Nanobody mutants at a helix and strand surface of myelin P2 protein

The surface of myelin P2 protein covered by this nanobody comprised a leucine-rich helix, a neighbouring strand and nearby loops. All structures were predicted, and each verdict on binding came from scoring those modelled interfaces, with nothing measured.

Target sequence: MSNKFLGTWKLTSSENFDEYMKALGVGLGTRSLGNLAGPTVIISKSGDVITIRTESGFKNTEISFKLGQEFEETTADNRKTKSTVTLAGGKLNQVQKWNGNETTIKRELVDGKMVVECSMASVVCTRIYEQV

Starting nanobody: EVQLVESGGGLVQPGGSLRLSCAASGFTLSSYQISWVRQAPGKGLEWIGRIDEGGSTEFNPSLQSLVTISRDNSKNTLYLQMNSLRAEDTATYYCARLDPKGGFRVYWGQGTTVTVSS

Backbone model:
């Protein structure tokens, strides 16, 4: 597992996040709060278990998983998903599945920044984090 | 420096009305979307509504009949009118400048507290 993702990351750029949340079915009120958030993401590892914690000041989430092993996730927008995270080509690829739907969250390091690409149907959202 | 300062909070009886103000400095208010948000004691944030650059408003459907947002560009000030107040409307009320392009930068005011009690 690449240790390059480990650390504390702060959101510095976000494009198309409202449209991504709409594609997920998130209501106006929750989307509006989501657009006001500037989260910090903390990625850590203990043995084979990777933990990704997101702190936004109004809603915190945390997932813990082993690569390639499906786990249950409750998302910040309260979807209950079956999720799997894999590492391929230097990218952490997360797939969330619920009610016949699927979204992907891909994390990649580019020039020392964590570029997160969220995809749902034809909507692509890009969020960039810098290490703190 | 960009600042948002809320005022007009206080003690009000159930059924009463109150108008909150959000004074902006360091930027022209009508150049940005501005939201009103509240937080009741011990609770999470709740989005109330927003006004866009052109003056169009949108509201949380659960609050839509109770609130109105208006703007006075000559005073660079935003208002939240609240009517038929209930004990559950007790909260700290904030205004926030939205910047959906170019990143996460959001400016918050310090808040003004409204207590609805007899």
């Amino acid at each position: 597992m690449s240790n390059k993702f480990l650390g504390t990351w702060k959101l510095t750029s976000s494009e198309n996040f409202d449209e991504y949340m709409k594609a997920l079915g998130v209501g106006l009120g929750t989307r509006s709060l989501g657009n006001l958030a500037g989260p910090t993401v903390i990625i850590s590892k203990s043995g084979d278990v990777i933990t990704i914690r997101t702190e936004s000041g109004f809603k915190n989430t945390e997932i813990s998983f082993k690569l390639g092993q499906e786990f249950e996730e409750t998302t910040a927008d309260n979807r209950k998903t079956k999720s799997t995270v894999t590492l391929a080509g230097g990218k952490l690829n997360q797939v969330q599945k619920w009610n016949g739907n699927e979204t992907t969250i891909k994390r990649e390091l580019v020039d020392g920044k964590m570029v997160v690409e969220c995809s749902m149907a034809s909507v692509v959202c890009t969020r960039i984090y810098e290490q703190v | 420096e960009v600042q948002l300062v809320e005022s007009g909070g206080g003690l009000v009886q159930p059924g009463g009305s109150l108008r909150l103000s959000c004074a902006a400095s360091g930027f022209t208010l009508s150049s940005y979307q501005i939201s009103w948000v509240r937080q009741a004691p011990g609770k999470g944030l709740e989005w109330i509504g927003r006004i866009d650059e052109g003056g169009s408003t949108e509201f949380n459907p659960s609050l839509q009949s109770l609130v109105t947002i208006s703007r006075d560009n000559s005073k660079n000030t935003l208002y939240l009118q609240m009517n038929s107040l209930r004990a559950e409307d007790t909260a700290t009320y904030y205004c926030a400048r939205l910047d959906p392009k170019g990143g996460f930068r959001v400016y918050w005011g310090q808040g003004t507290t409204v207590t609805v009690s007899s």

Numbering ran sequentially along each chain, without an antibody scheme. At the start, binder framework residues V37, L45 and W47 gathered around target L33, with L45 also reaching target F58 and W47 covering target L28, G29 and S32. In CDR2, R50 hydrogen-bonded to target S32 and E58 lay against target L28. In CDR3, L98 met target L36, while F104 rested on target L11, T12 and G38. All mutations were in the binder, each made on the best design so far and kept only if it improved the prediction.

The CDR2 mutation E58->Y made the nanobody less likely to bind, by the model. Glutamate had lain against target L28, whereas the mutant could not be placed reliably. The rigid ring may have been too bulky beside the helix.

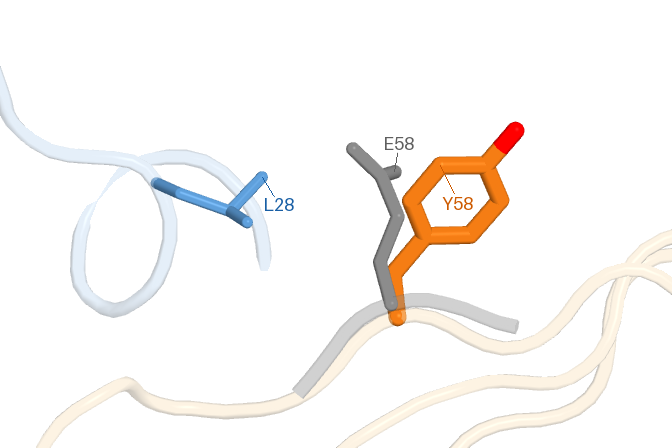
E58->Y is shown with the old side chain in gray, the new one in orange and target L28 in blue. Throughout, dashed lines are the polar contacts of just the one model drawn; the text counts only contacts that most of the models share.

R50->N, also in CDR2, left the prediction about level and was not kept. The shorter asparagine lost the hydrogen bond to target S32. Elsewhere, binder G102 gained a backbone hydrogen bond with target S14 and binder F104 reached target A37, which may have offset the loss.

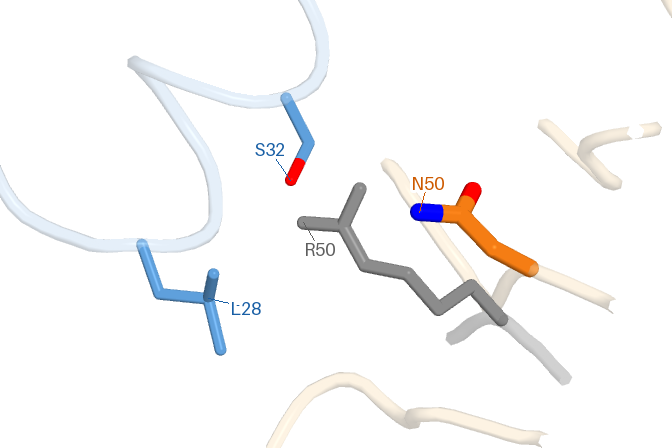
R50->N is shown with target L28 and S32.

At the same position, R50->S came out behind in the prediction. No dependable pose emerged, so new contacts could not be read. Serine was probably too short to replace arginine's bond to target S32, although asparagine had lost that bond without a net cost.

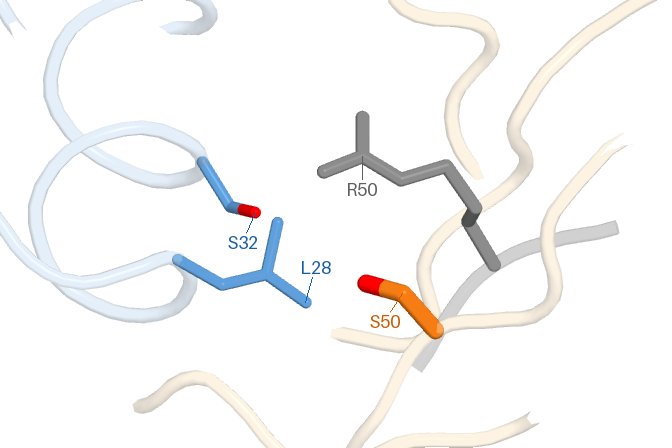
R50->S is shown beside target L28 and S32.

With F104->E in CDR3, the model found binding about as likely as before, and the starting design stayed. Glutamate gave up the ring's contacts with target L11, T12 and G38, while binder L98 picked up target N35, a possible compensation.

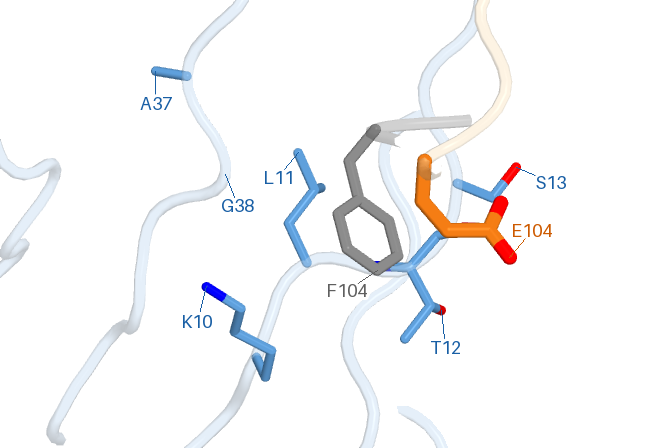
F104->E is shown among target K10, L11, T12, S13, A37 and G38.

The neighbouring mutation G103->D made no clear difference to the prediction and was set aside. Glycine had only grazed target T12, and aspartate found no lasting partner, so little changed at the interface.

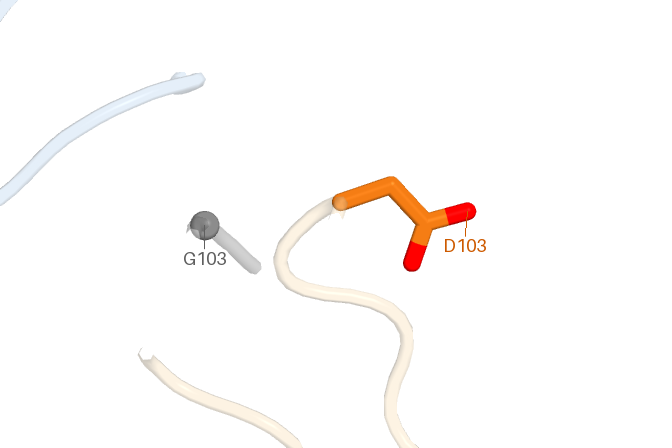
G103->D is shown with the old binder overlaid on the new pose and no target residue near enough to draw.

P100->D, in CDR3, came out ahead in the prediction and gave a new best design so far. Neither residue held a consistent contact with the target, but binder F104 gained a backbone-to-backbone hydrogen bond with target T12 and a contact with target A37. Proline restricts the backbone, and aspartate may have favored a loop shape that sat better along the target strand.

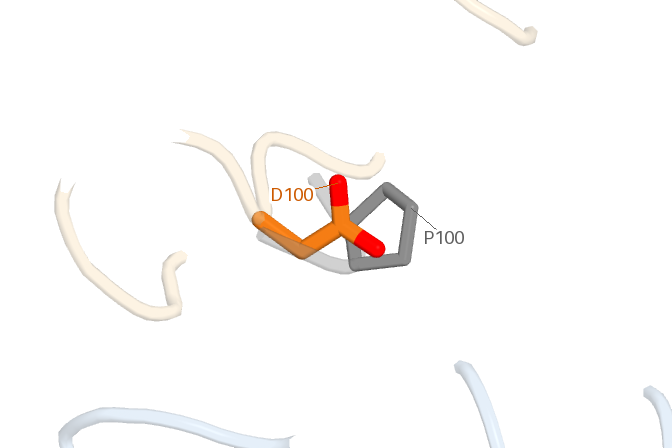
P100->D is shown with the old binder superposed on the new pose, without nearby target residues.

Adding G54->D to the D100 design left the modelled chance of binding essentially unchanged, and glycine was retained. This CDR2 position engaged the target neither before nor after, so the added charge had no evident partner there.

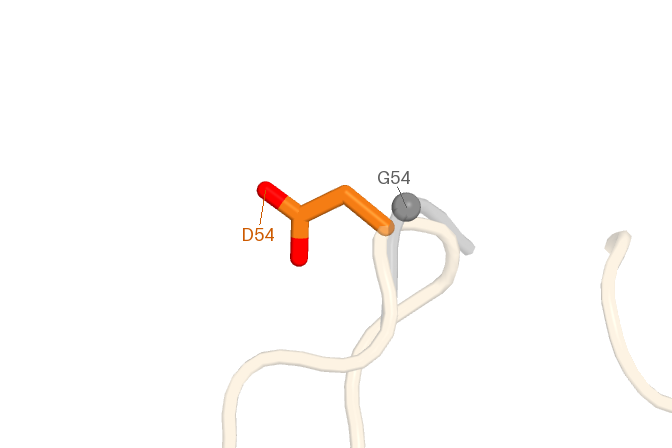
G54->D is shown with no target residue close enough to include.

The CDR1 mutant S35->W was far less likely to bind, by the model. The small serine had lightly touched target L36, and with tryptophan no convincing complex was found. The large indole probably took up space needed by the target helix.

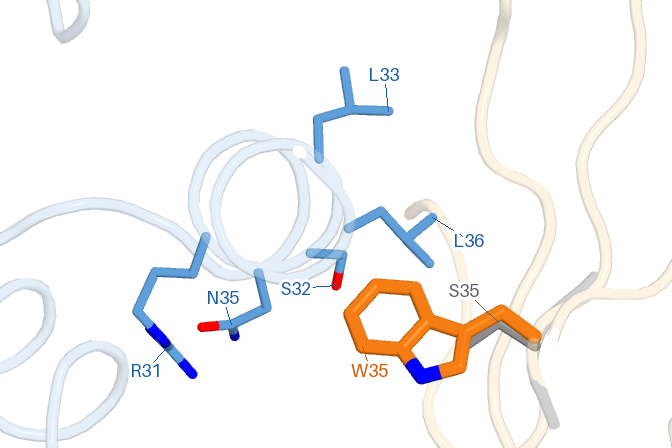
S35->W is shown with target R31, S32, L33, N35 and L36.

F104->Q fell behind the best design so far in the prediction. Phenylalanine had by then been contacting target L11 through S14, A37 and G38, with its backbone bonded to T12. Glutamine merely brushed target T12, S14 and N35, and the bond was gone. Since glutamate had been tolerated earlier, the ring seemed to matter more once the loop carried D100.

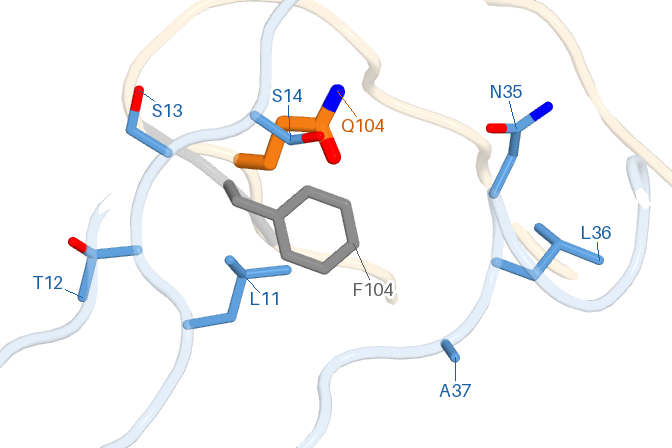
F104->Q is shown with target L11 through S14 and N35 through A37.

By the model, F59->V in CDR2 made binding more likely, and it was carried forward with D100. Both phenylalanine and the smaller valine only skimmed target L28, so the contacts did not explain the gain.

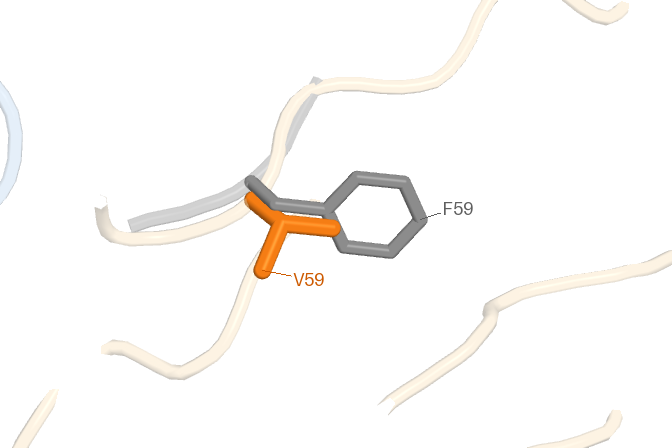
F59->V is shown with no target residue within drawing range.

A96->M, at the base of CDR3, came out far behind in the prediction. Alanine had just reached target L36, and the methionine mutant had no trustworthy placement. As at binder position 35, a larger side chain near this leucine may have crowded the helix.

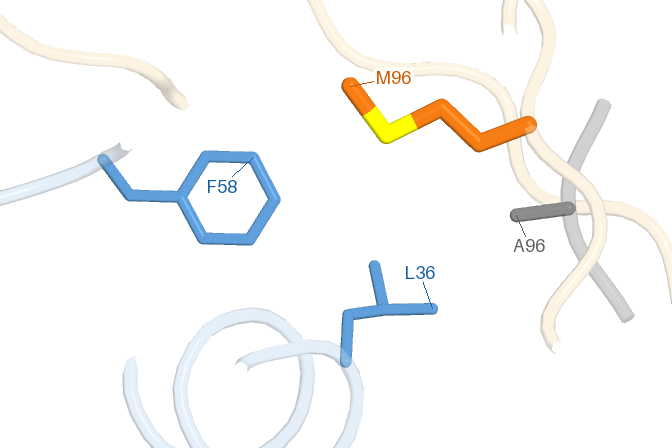
A96->M is shown with target L36 and F58.

D100->S lowered the modelled likelihood of binding, so aspartate stayed. Its glancing contact with target S14 disappeared with serine. This suggested that removing proline was not the whole benefit at position 100, and that aspartate's charge or shape also contributed.

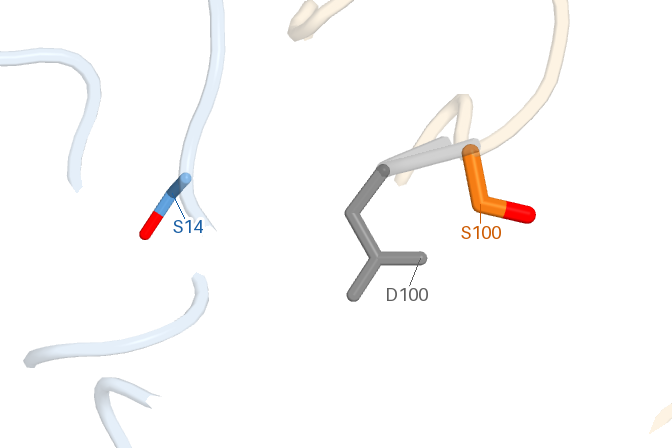
D100->S is shown beside target S14.

The CDR3 mutant G103->E moved ahead in the prediction and became the best design so far. Glycine had faintly touched target T12 and S13, and glutamate brushed only T12, while binder V37 regained the contact with target L33 seen at the start. The benefit may therefore have come from a shift in how the nanobody sat. Aspartate had made no difference here, but in an earlier background, so side-chain length was not isolated as the cause.

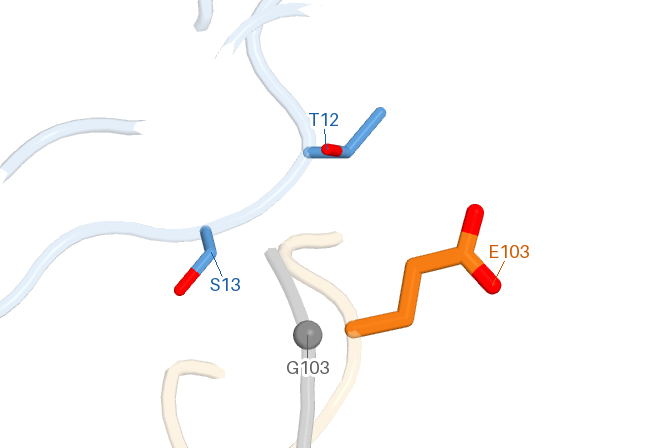
G103->E is shown with target T12 and S13.

On that design, F104->S made binding far less likely, by the model. Phenylalanine had covered target L11, T12, A37 and G38 and formed the backbone bond to T12, whereas the mutant's position was uncertain. A small polar side chain presumably could not fill the space between target strand and loop.

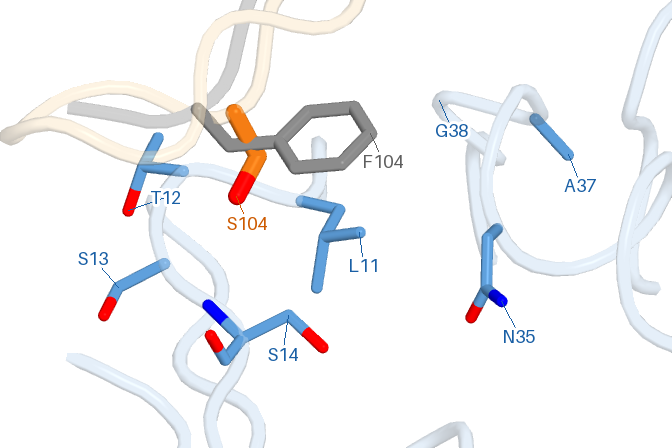
F104->S is shown among target L11 through S14, N35, A37 and G38.

The prediction put F104->I far behind as well. The same phenylalanine contacts were at stake, and again no reliable complex emerged. Hydrophobicity alone seemed insufficient, perhaps because branched isoleucine could not lie against this surface as a flat ring did.

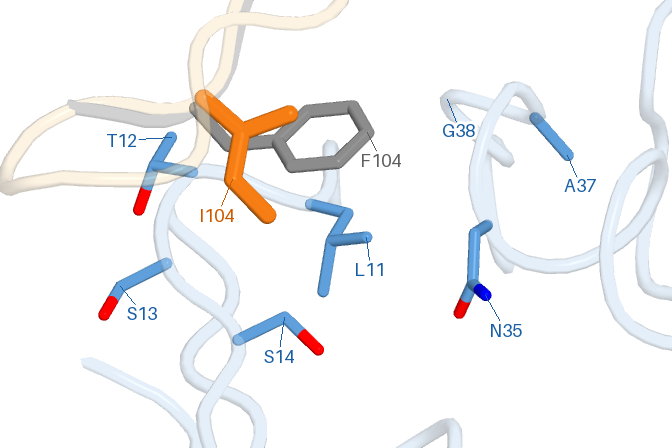
F104->I is shown with target L11 through S14, N35, A37 and G38.

R50->N, repeated on the design carrying V59, D100 and E103, was far less likely to bind, by the model. The hydrogen bond to target S32 dwindled to a marginal touch. The same mutation had been neutral in the starting design, so the altered nanobody may have been less able to compensate through CDR3.

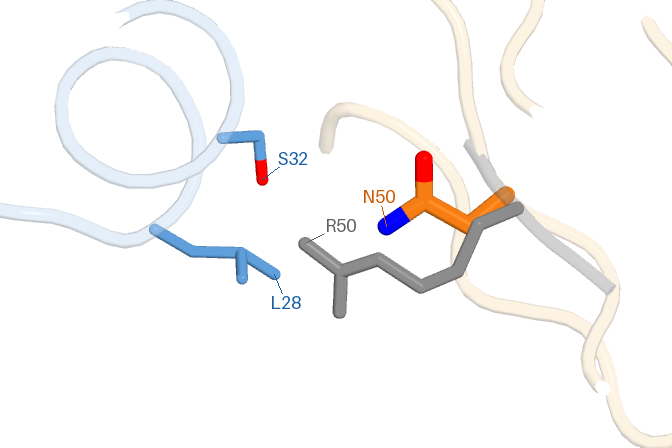
R50->N is shown next to target L28 and S32.

The best design overall combined F59->V, P100->D and G103->E. It came out far ahead of the start in the prediction, and its interface was modelled with confidence.

Final nanobody: EVQLVESGGGLVQPGGSLRLSCAASGFTLSSYQISWVRQAPGKGLEWIGRIDEGGSTEVNPSLQSLVTISRDNSKNTLYLQMNSLRAEDTATYYCARLDDKGEFRVYWGQGTTVTVSS

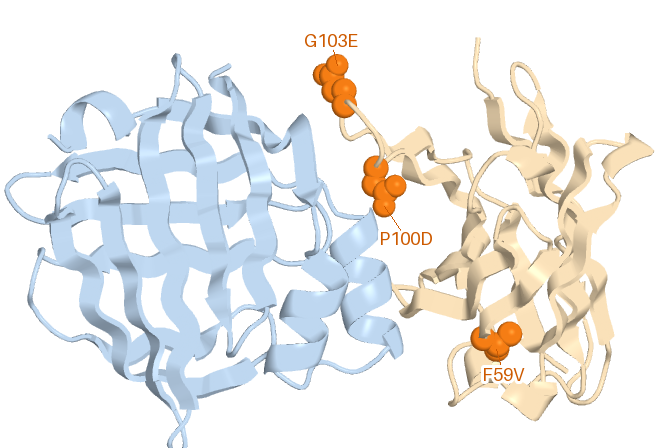
The final complex is shown with the target in pale blue, the binder in pale orange and side chains differing from the start as orange spheres.

Taken together, the predictions favored a binder that covered the target helix with hydrophobic side chains and held the adjacent strand with CDR3. Binder V37, L45 and W47 surrounded target L33, and binder V106 and W108 covered target L36, although none of these was varied. In CDR2, the model preferred a long hydrogen-bond donor, R50, facing target S32, and glutamate over tyrosine at position 58. At the strand it favored the aromatic binder F104, with its backbone bonded to target T12. Acidic residues at binder positions 100 and 103 and valine at 59 helped despite little direct contact. The predictions argued against bulky residues at binder positions 35 and 96, near target L36, and against replacing binder R50 or F104, even though each had tolerated a substitution in the starting design.